The binder, a nanobody, covers a helical face and the adjoining loops of a Cro/Cl family transcriptional regulator from Aeromonas, a partly hydrophobic surface edged with charges.

Target: MKKNDAIQFFGGSNALARALGAAKSTVSEWPEVIPEKFAARIHFVSGEKLDFCLEDYRPEQHETQQAA

Starting nanobody: QVQLVESGGGSVQPGGSLRLSCVVSGYTSGVKDTGWFRQVPGKGLEWVSGIYTGDGDTYYADSVKGRFTISQDNAKNTVYLQMNSLKPEDTAMYYCAAAVLQRRSGGLRLYWGKGTQVTVSS

The predicted pose of the binder on its target:
């Protein structure tokens, strides 16, 4: 799950942080691919409107999901 | 493969309290997040609260924060929603839901209970 997709769905980084009960700074520090625990939470809160894919977290994958 | 059964709904006056229970059965080892949604007739579903079964981390919608408390008893596969300081706008059908890992696809899928009615009125 990409951070920008979740931000757009909730209407901004502040709105996303409120939906998760997380601080705005926590969301801003995420890599492009949202950490697995929070990706699962976002899938849940969105009522399955945002997809979760375990393949984003497989060890051998080297896509754009890396943290800087 | 996962079944959810809610209980504890009913009618109360404003300022009252209710405790909802959700018993989760079947393939419970795949459950990631469990929690509550609610729906007023003619409106969409509203997420209320969730708990991550792995570490017990809890989270709430702003509209219920400070009034509702979600908890779990893993020995009983049960999730609870303690609802305090209830308001008429909390009147809704409350649904328990669980996000369950689908091993074939690697995705999560929501499973839903049938709902329990909560009514808050004078």
């Amino acid at each position: 799950m990409k951070k920008n997709d979740a931000i757009q769905f909730f209407g901004g980084s502040n709105a996303l942080a409120r939906a998760l009960g997380a601080a705005k700074s926590t969301v801003s520090e995420w890599p492009e691919v949202i950490p697995e625990k929070f990706a699962a939470r976002i899938h849940f809160v969105s009522g399955e409107k945002l997809d979760f894919c375990l393949e984003d977290y497989r060890p051998e994958q080297h896509e754009t999901q890396q943290a800087a | 493969q996962v079944q959810l059964v809610e209980s504890g709904g009913g009618s109360v006056q404003p300022g009252g309290s209710l405790r909802l229970s959700c018993v989760v059965s079947g393939y419970t080892s795949g459950v990631k997040d469990t929690g509550w949604f609610r729906q007023v007739p003619g409106k969409g579903l509203e997420w209320v609260s969730g708990i991550y079964t792995g570490d017990g981390d809890t989270y709430y919608a702003d509209s219920v924060k400070g009034r509702f408390t979600i908890s779990q008893d893993n020995a009983k596969n049960t999730v609870y929603l303690q609802m305090n300081s209830l308001k008429p706008e909390d009147t809704a059908m409350y649904y328990c839901a669980a996000a369950v890992l689908q091993r074939r696809s690697g995705g999560l899928r929501l499973y839903w209970g049938k709902g329990t009615q909560v009514t808050v009125s004078s």

All structures and outcomes are computed, not measured: each comparison rests on how a predicted interface is rated. Numbering is sequential along each chain rather than by an antibody scheme, and residues are the binder's unless marked as the target's. Each mutant is made from, and compared with, the best design so far, called the template.

## Mutant 1

Leu101 touches target Leu54, Leu110 lies against target His43, Phe44, Gly47 and Glu48, and Gly54 has no steady contact. What follows from Gly54 to Arg, Leu101 to Tyr and Leu110 to Pro?

Result: The mutant ranks far lower and cannot be placed reliably. Proline lacks an amide hydrogen, which may break the backbone hydrogen bond to target Glu48.

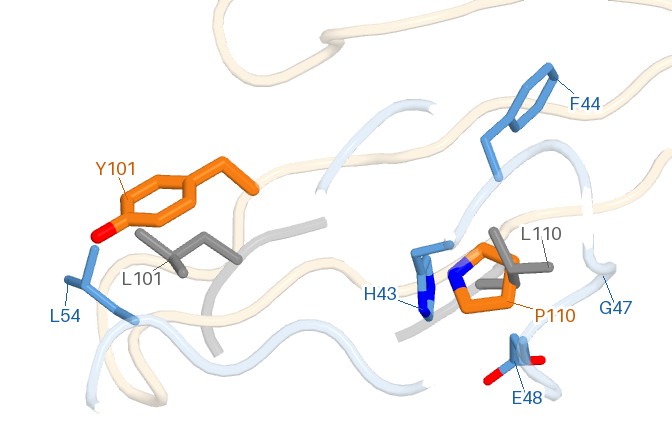
Leu110 to Pro and Leu101 to Tyr (old gray, new orange) near target Phe44, Glu48 and Leu54 (blue). In every panel, a dashed line is a polar contact in that particular model; the discussion ignores those that don't recur across predictions.

## Mutant 2

Asp33 in CDR1 touches target Phe44, and Gly106 in CDR3 pairs backbones with target Leu54. How do Asp33 to Ile and Gly106 to Arg fare?

Result: This better predicted binder becomes the template. Ile33 meets target Ala40 and Phe44, plausibly suiting nonpolar neighbors better than a carboxylate does. Arg106 adds packing against target Leu54, despite target Arg58's nearby positive charge. Either mutation could be responsible.

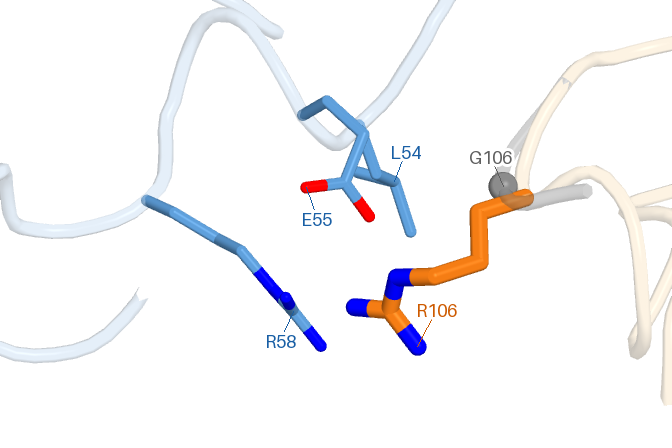
Gly106 to Arg beside target Leu54, Glu55 and Arg58.

## Mutant 3

In CDR3, Leu108 nestles against target Ala40, His43 and Phe52, with Leu101 on target Leu54 and Leu110 on target Phe44. What about Leu101 to Phe, Leu108 to Asn and Leu110 to Thr?

Result: It ranks lower. Phe101 takes over Leu108's site, Asn108 hydrogen-bonds to target Phe52's backbone, and Thr110 holds target Glu48 but leaves target Phe44. Polar contacts seem not to replace the leucines' packing.

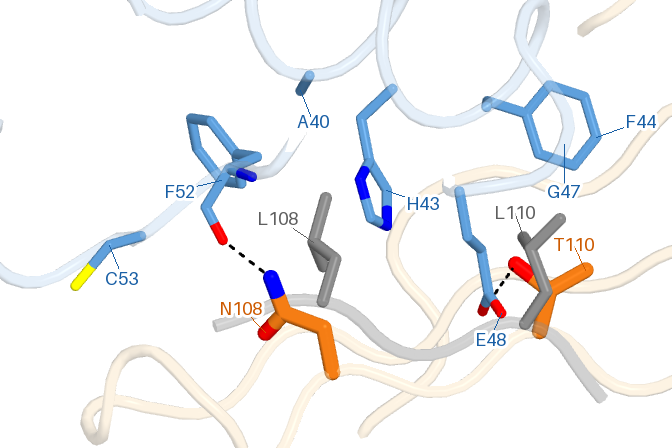
Leu108 to Asn and Leu110 to Thr near target His43, Glu48 and Phe52.

## Mutant 4

Tyr52 in CDR2 rests on target Lys37 and Arg41, while Gly107 grazes target Phe52 and Cys53 beside Leu108's site. What do Tyr52 to Lys, Gly107 to Thr and Leu108 to Ala do?

Result: They give a far poorer predicted binder, of uncertain placement. Lysine may repel those basic residues, and alanine probably underfills the leucine site.

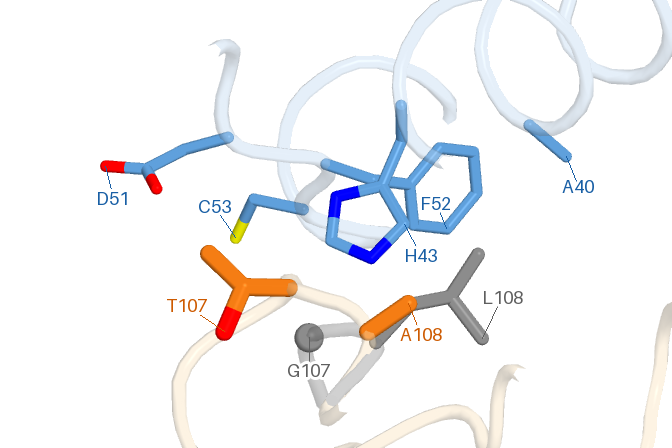
Leu108 to Ala and Gly107 to Thr, overlaid on the template's pose, near target His43, Phe52 and Cys53.

## Mutant 5

Ile33 contacts target Ala40 and Phe44, and Gly35 just brushes the latter. What happens with Ile33 to Met and Gly35 to Glu?

Result: The design ranks far lower, and no dependable complex emerges. Forcing a charge against the aromatic ring is one possible cause.

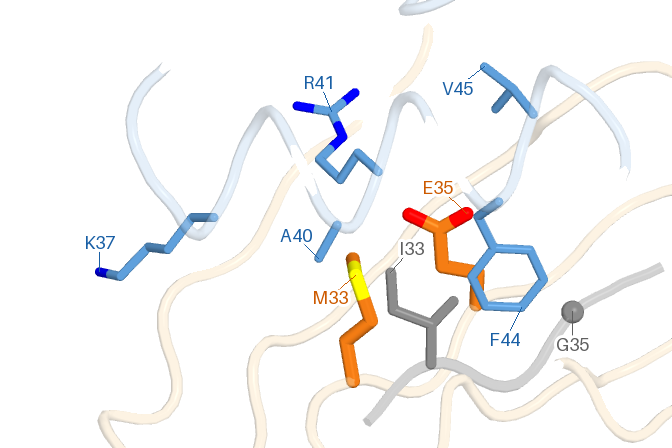
Ile33 to Met and Gly35 to Glu by target Ala40 and Phe44.

## Mutant 6

Tyr52 hydrogen-bonds to the backbone of target Lys37, whose side chain forms a salt bridge with Asp55. How do Tyr52 to Ala and Asp55 to Ser compare?

Result: The pair ranks far lower, with the binding position unresolved. Both mutations likely loosen CDR2's hold on that lysine.

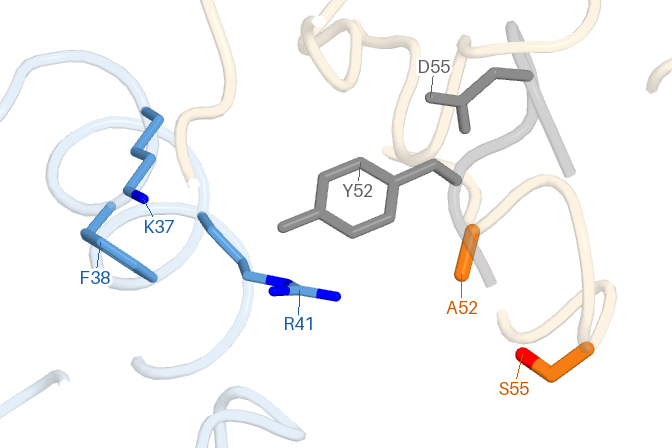
Tyr52 to Ala and Asp55 to Ser near target Lys37 and Arg41.

## Mutant 7

Besides packing, Leu108 makes backbone hydrogen bonds to target His43 and Phe52. What does Leu108 to Phe do alone?

Result: It makes a poorer predicted binder. The ring keeps the same neighbors but both bonds disappear, suggesting that its bulk displaces the loop.

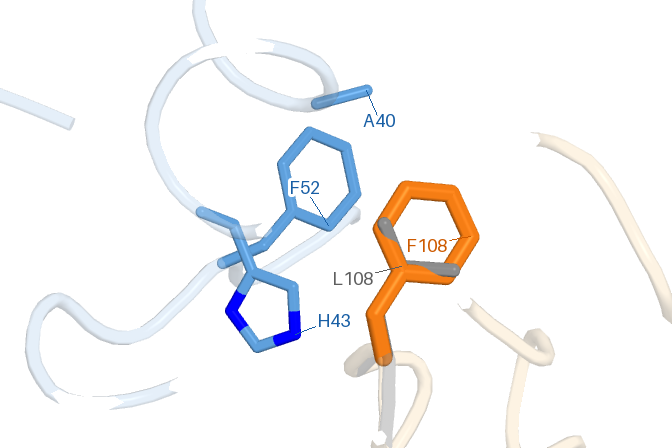
Leu108 to Phe among target Ala40, His43 and Phe52.

## Mutant 8

Ala98 skims target Phe44 and Arg109 skims target His43 and Glu48, whereas Leu110 sits against target Phe44, Gly47 and Glu48. What comes of Ala98 to Ser, Arg109 to Tyr and Leu110 to Tyr?

Result: The mutant ranks far lower. Tyrosine may crowd Leu110's site, but there is no trustworthy structure to show this.

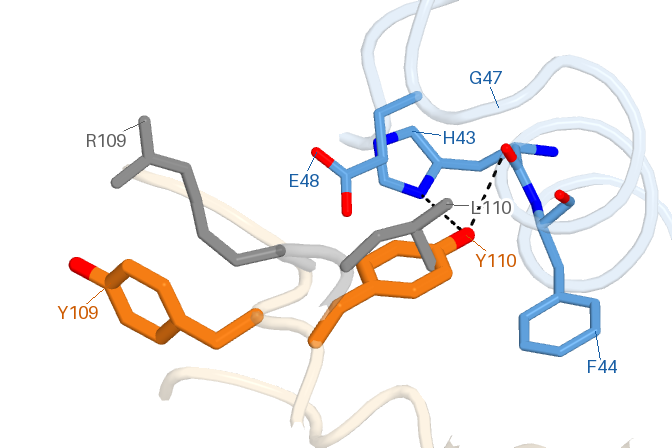
Leu110 to Tyr and Arg109 to Tyr near target His43, Phe44 and Glu48.

## Mutant 9

Ile33 lies against target Ala40 and Phe44. How does Ile33 to Trp fare?

Result: This is a far poorer predicted binder, with no convincing fit. The indole is probably too large to sit against the helix.

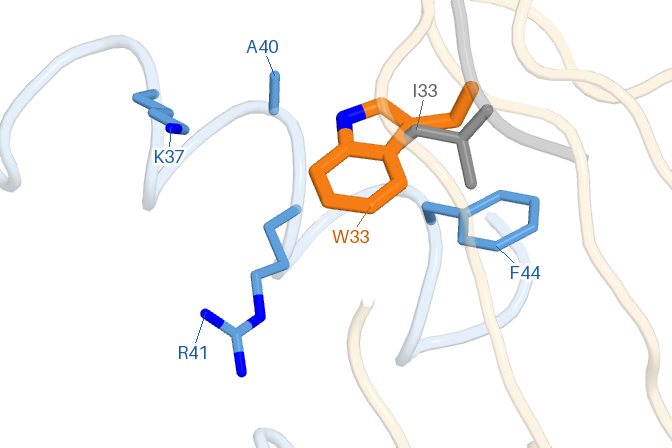
Ile33 to Trp beside target Ala40, Arg41 and Phe44.

## Mutant 10

Arg106 leans on target Leu54, and Leu110 on target Phe44, Gly47 and Glu48. What about Arg106 to Ala with Leu110 to Val?

Result: Together they rank lower. Both backbone bonds survive, but Ala106 packs against target Glu55 instead, and both Val110 and framework Phe37 lose target Gly47. Shorter reach at either position may explain it.

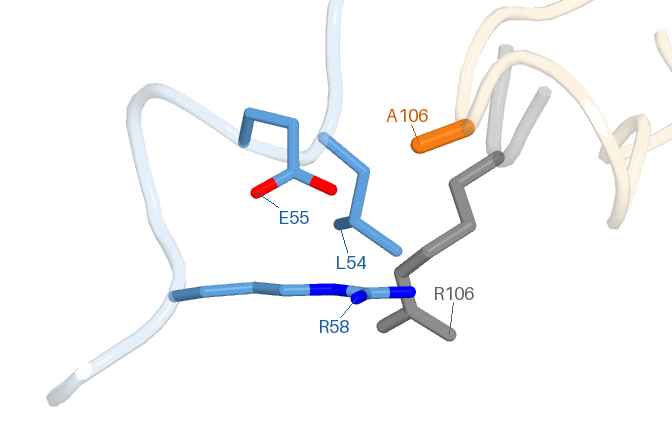
Arg106 to Ala near target Leu54, Glu55 and Arg58.

## Mutant 11

Gly50 in CDR2 scarcely reaches target Phe44, Gly54 has no regular partner, and Gly107 grazes target Phe52 and Cys53. What follows from Gly50 to Tyr, Gly54 to Ala and Gly107 to Arg?

Result: The mutant ranks far higher and becomes the template. Tyr50 covers target Arg41, Phe44 and Val45, hydrogen-bonding to the arginine, which Tyr52 releases. Arg107 touches target Cys53, while Ala54 still lacks a partner. Tyr50 plausibly fills a gap over the helix, though its share is not isolated.

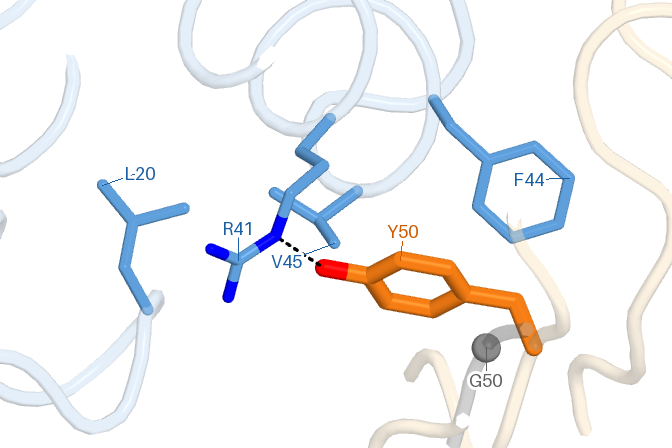
Gly50 to Tyr by target Arg41, Phe44 and Val45.

## Mutant 12

Lys32 in CDR1 makes no lasting contact with the target. What does Lys32 to Tyr do?

Result: It yields a better predicted binder and is carried forward. Tyr32 hydrogen-bonds to target Glu36 and touches target Phe52, apparently using both hydroxyl and ring to widen the interface. Arg107 also gains a salt bridge to target Asp51.

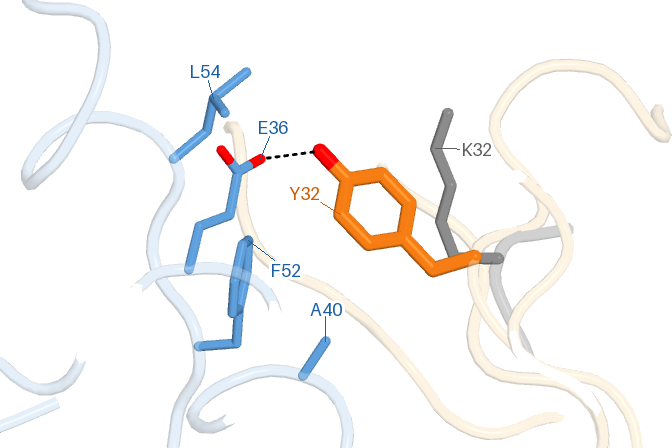
Lys32 to Tyr near target Glu36 and Phe52.

## Mutant 13

Arg106 now forms salt bridges with target Glu55 and Glu60 and hydrogen-bonds to target Arg58's backbone. How does Arg106 to Ser compare?

Result: It ranks lower. Serine keeps the backbone bond to target Leu54 and touches target Glu55, so the lost charge pairing and reach probably matter.

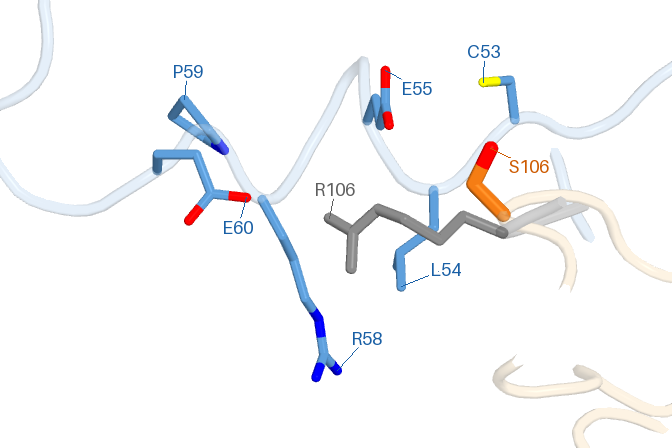
Arg106 to Ser near target Glu55, Arg58 and Glu60.

## Mutant 14

Leu108 still meets target Ala40, His43 and Phe52, the last now shared with Tyr32. What does Leu108 to Phe do in this template?

Result: Here it ranks far lower. Phe108 shifts onto target Phe52 and Leu54, Tyr32 loses its contacts, and Tyr59 loses its hydrogen bond to target Lys37. Phe108 and Tyr32 may compete for space.

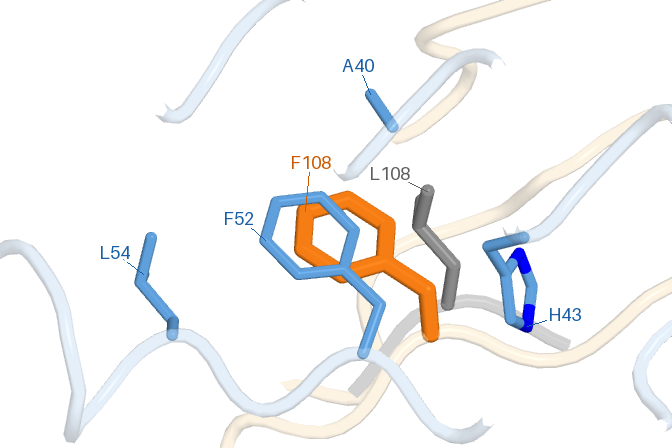
Leu108 to Phe among target Ala40, His43, Phe52 and Leu54.

## Mutant 15

Tyr52 touches target Lys37, and Leu108 occupies its site by target Ala40, His43 and Phe52. What happens with Tyr52 to Gly and Leu108 to Trp?

Result: A far poorer predicted binder emerges. Gly52 loses contact, Trp108 packs only against target Phe52, and Tyr32's bond to target Glu36 breaks. A gap at one position and crowding at the other could both contribute.

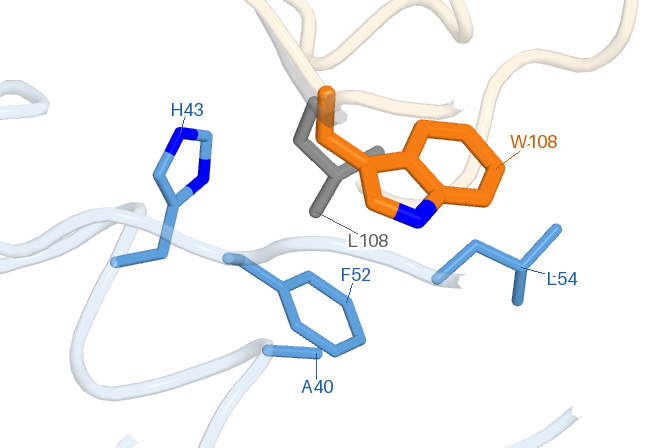
Leu108 to Trp beside target Ala40, His43 and Phe52.

## Mutant 16

Gly35 brushes target Phe44, Tyr59 engages target Lys37 and Arg41, and Leu108 pairs backbones with target Phe52. What comes of Gly35 to Thr, Tyr59 to Ile and Leu108 to Ile?

Result: The combination ranks far lower. Thr35 meets target Phe44 and both isoleucines retain packing, but the hydrogen bonds to target Lys37 and Phe52 vanish, as does Tyr50's to target Arg41. These polar losses may outweigh the added contact.

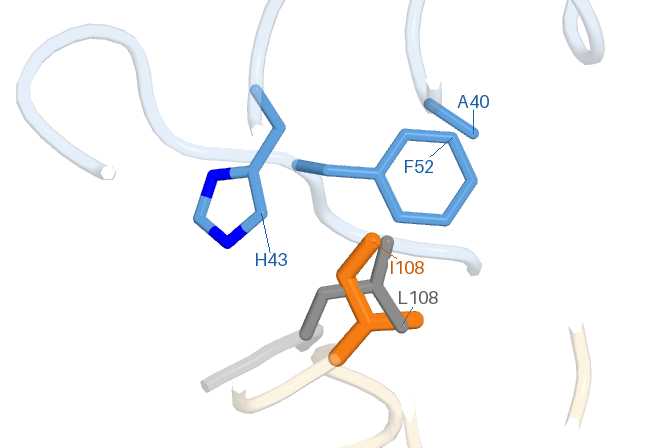
Leu108 to Ile near target Ala40, His43 and Phe52.

## What this target wants

The best design is mutant 12, a far better predicted binder than the start. It carries Lys32 to Tyr, Asp33 to Ile, Gly50 to Tyr, Gly54 to Ala, Gly106 to Arg and Gly107 to Arg.

Final sequence: QVQLVESGGGSVQPGGSLRLSCVVSGYTSGVYITGWFRQVPGKGLEWVSYIYTADGDTYYADSVKGRFTISQDNAKNTVYLQMNSLKPEDTAMYYCAAAVLQRRSRRLRLYWGKGTQVTVSS

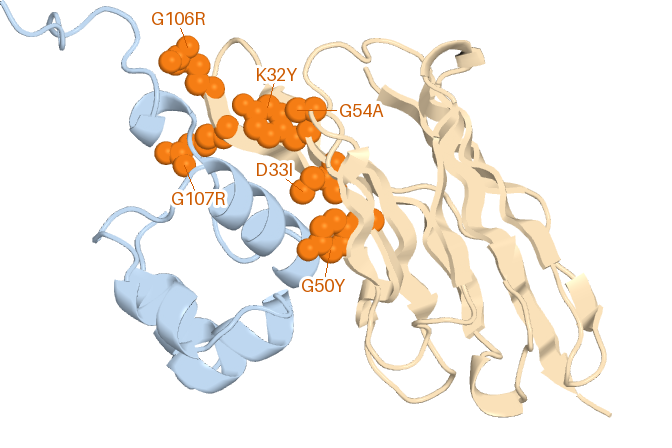
The final complex, with the target pale blue, the binder pale orange and changed side chains as orange spheres.

The predictions favor close hydrophobic cover around target Ala40, Phe44 and Phe52: medium aliphatic side chains at binder positions 33, 108 and 110, with tyrosines at 32 and 50 that both pack and hydrogen-bond. At the edges they favor complementary partners: Asp55, Asp57, Tyr52 and Tyr59 around target Lys37, Arg106 toward target Glu55 and Glu60, and Arg107 toward target Asp51.

Single mutations argue against tryptophan at binder position 33, phenylalanine at 108 and serine at 106. Less certainly, combined mutations argue against replacing Gly35, Tyr52 or Leu110, or disturbing CDR3's backbone hydrogen bonds to the target.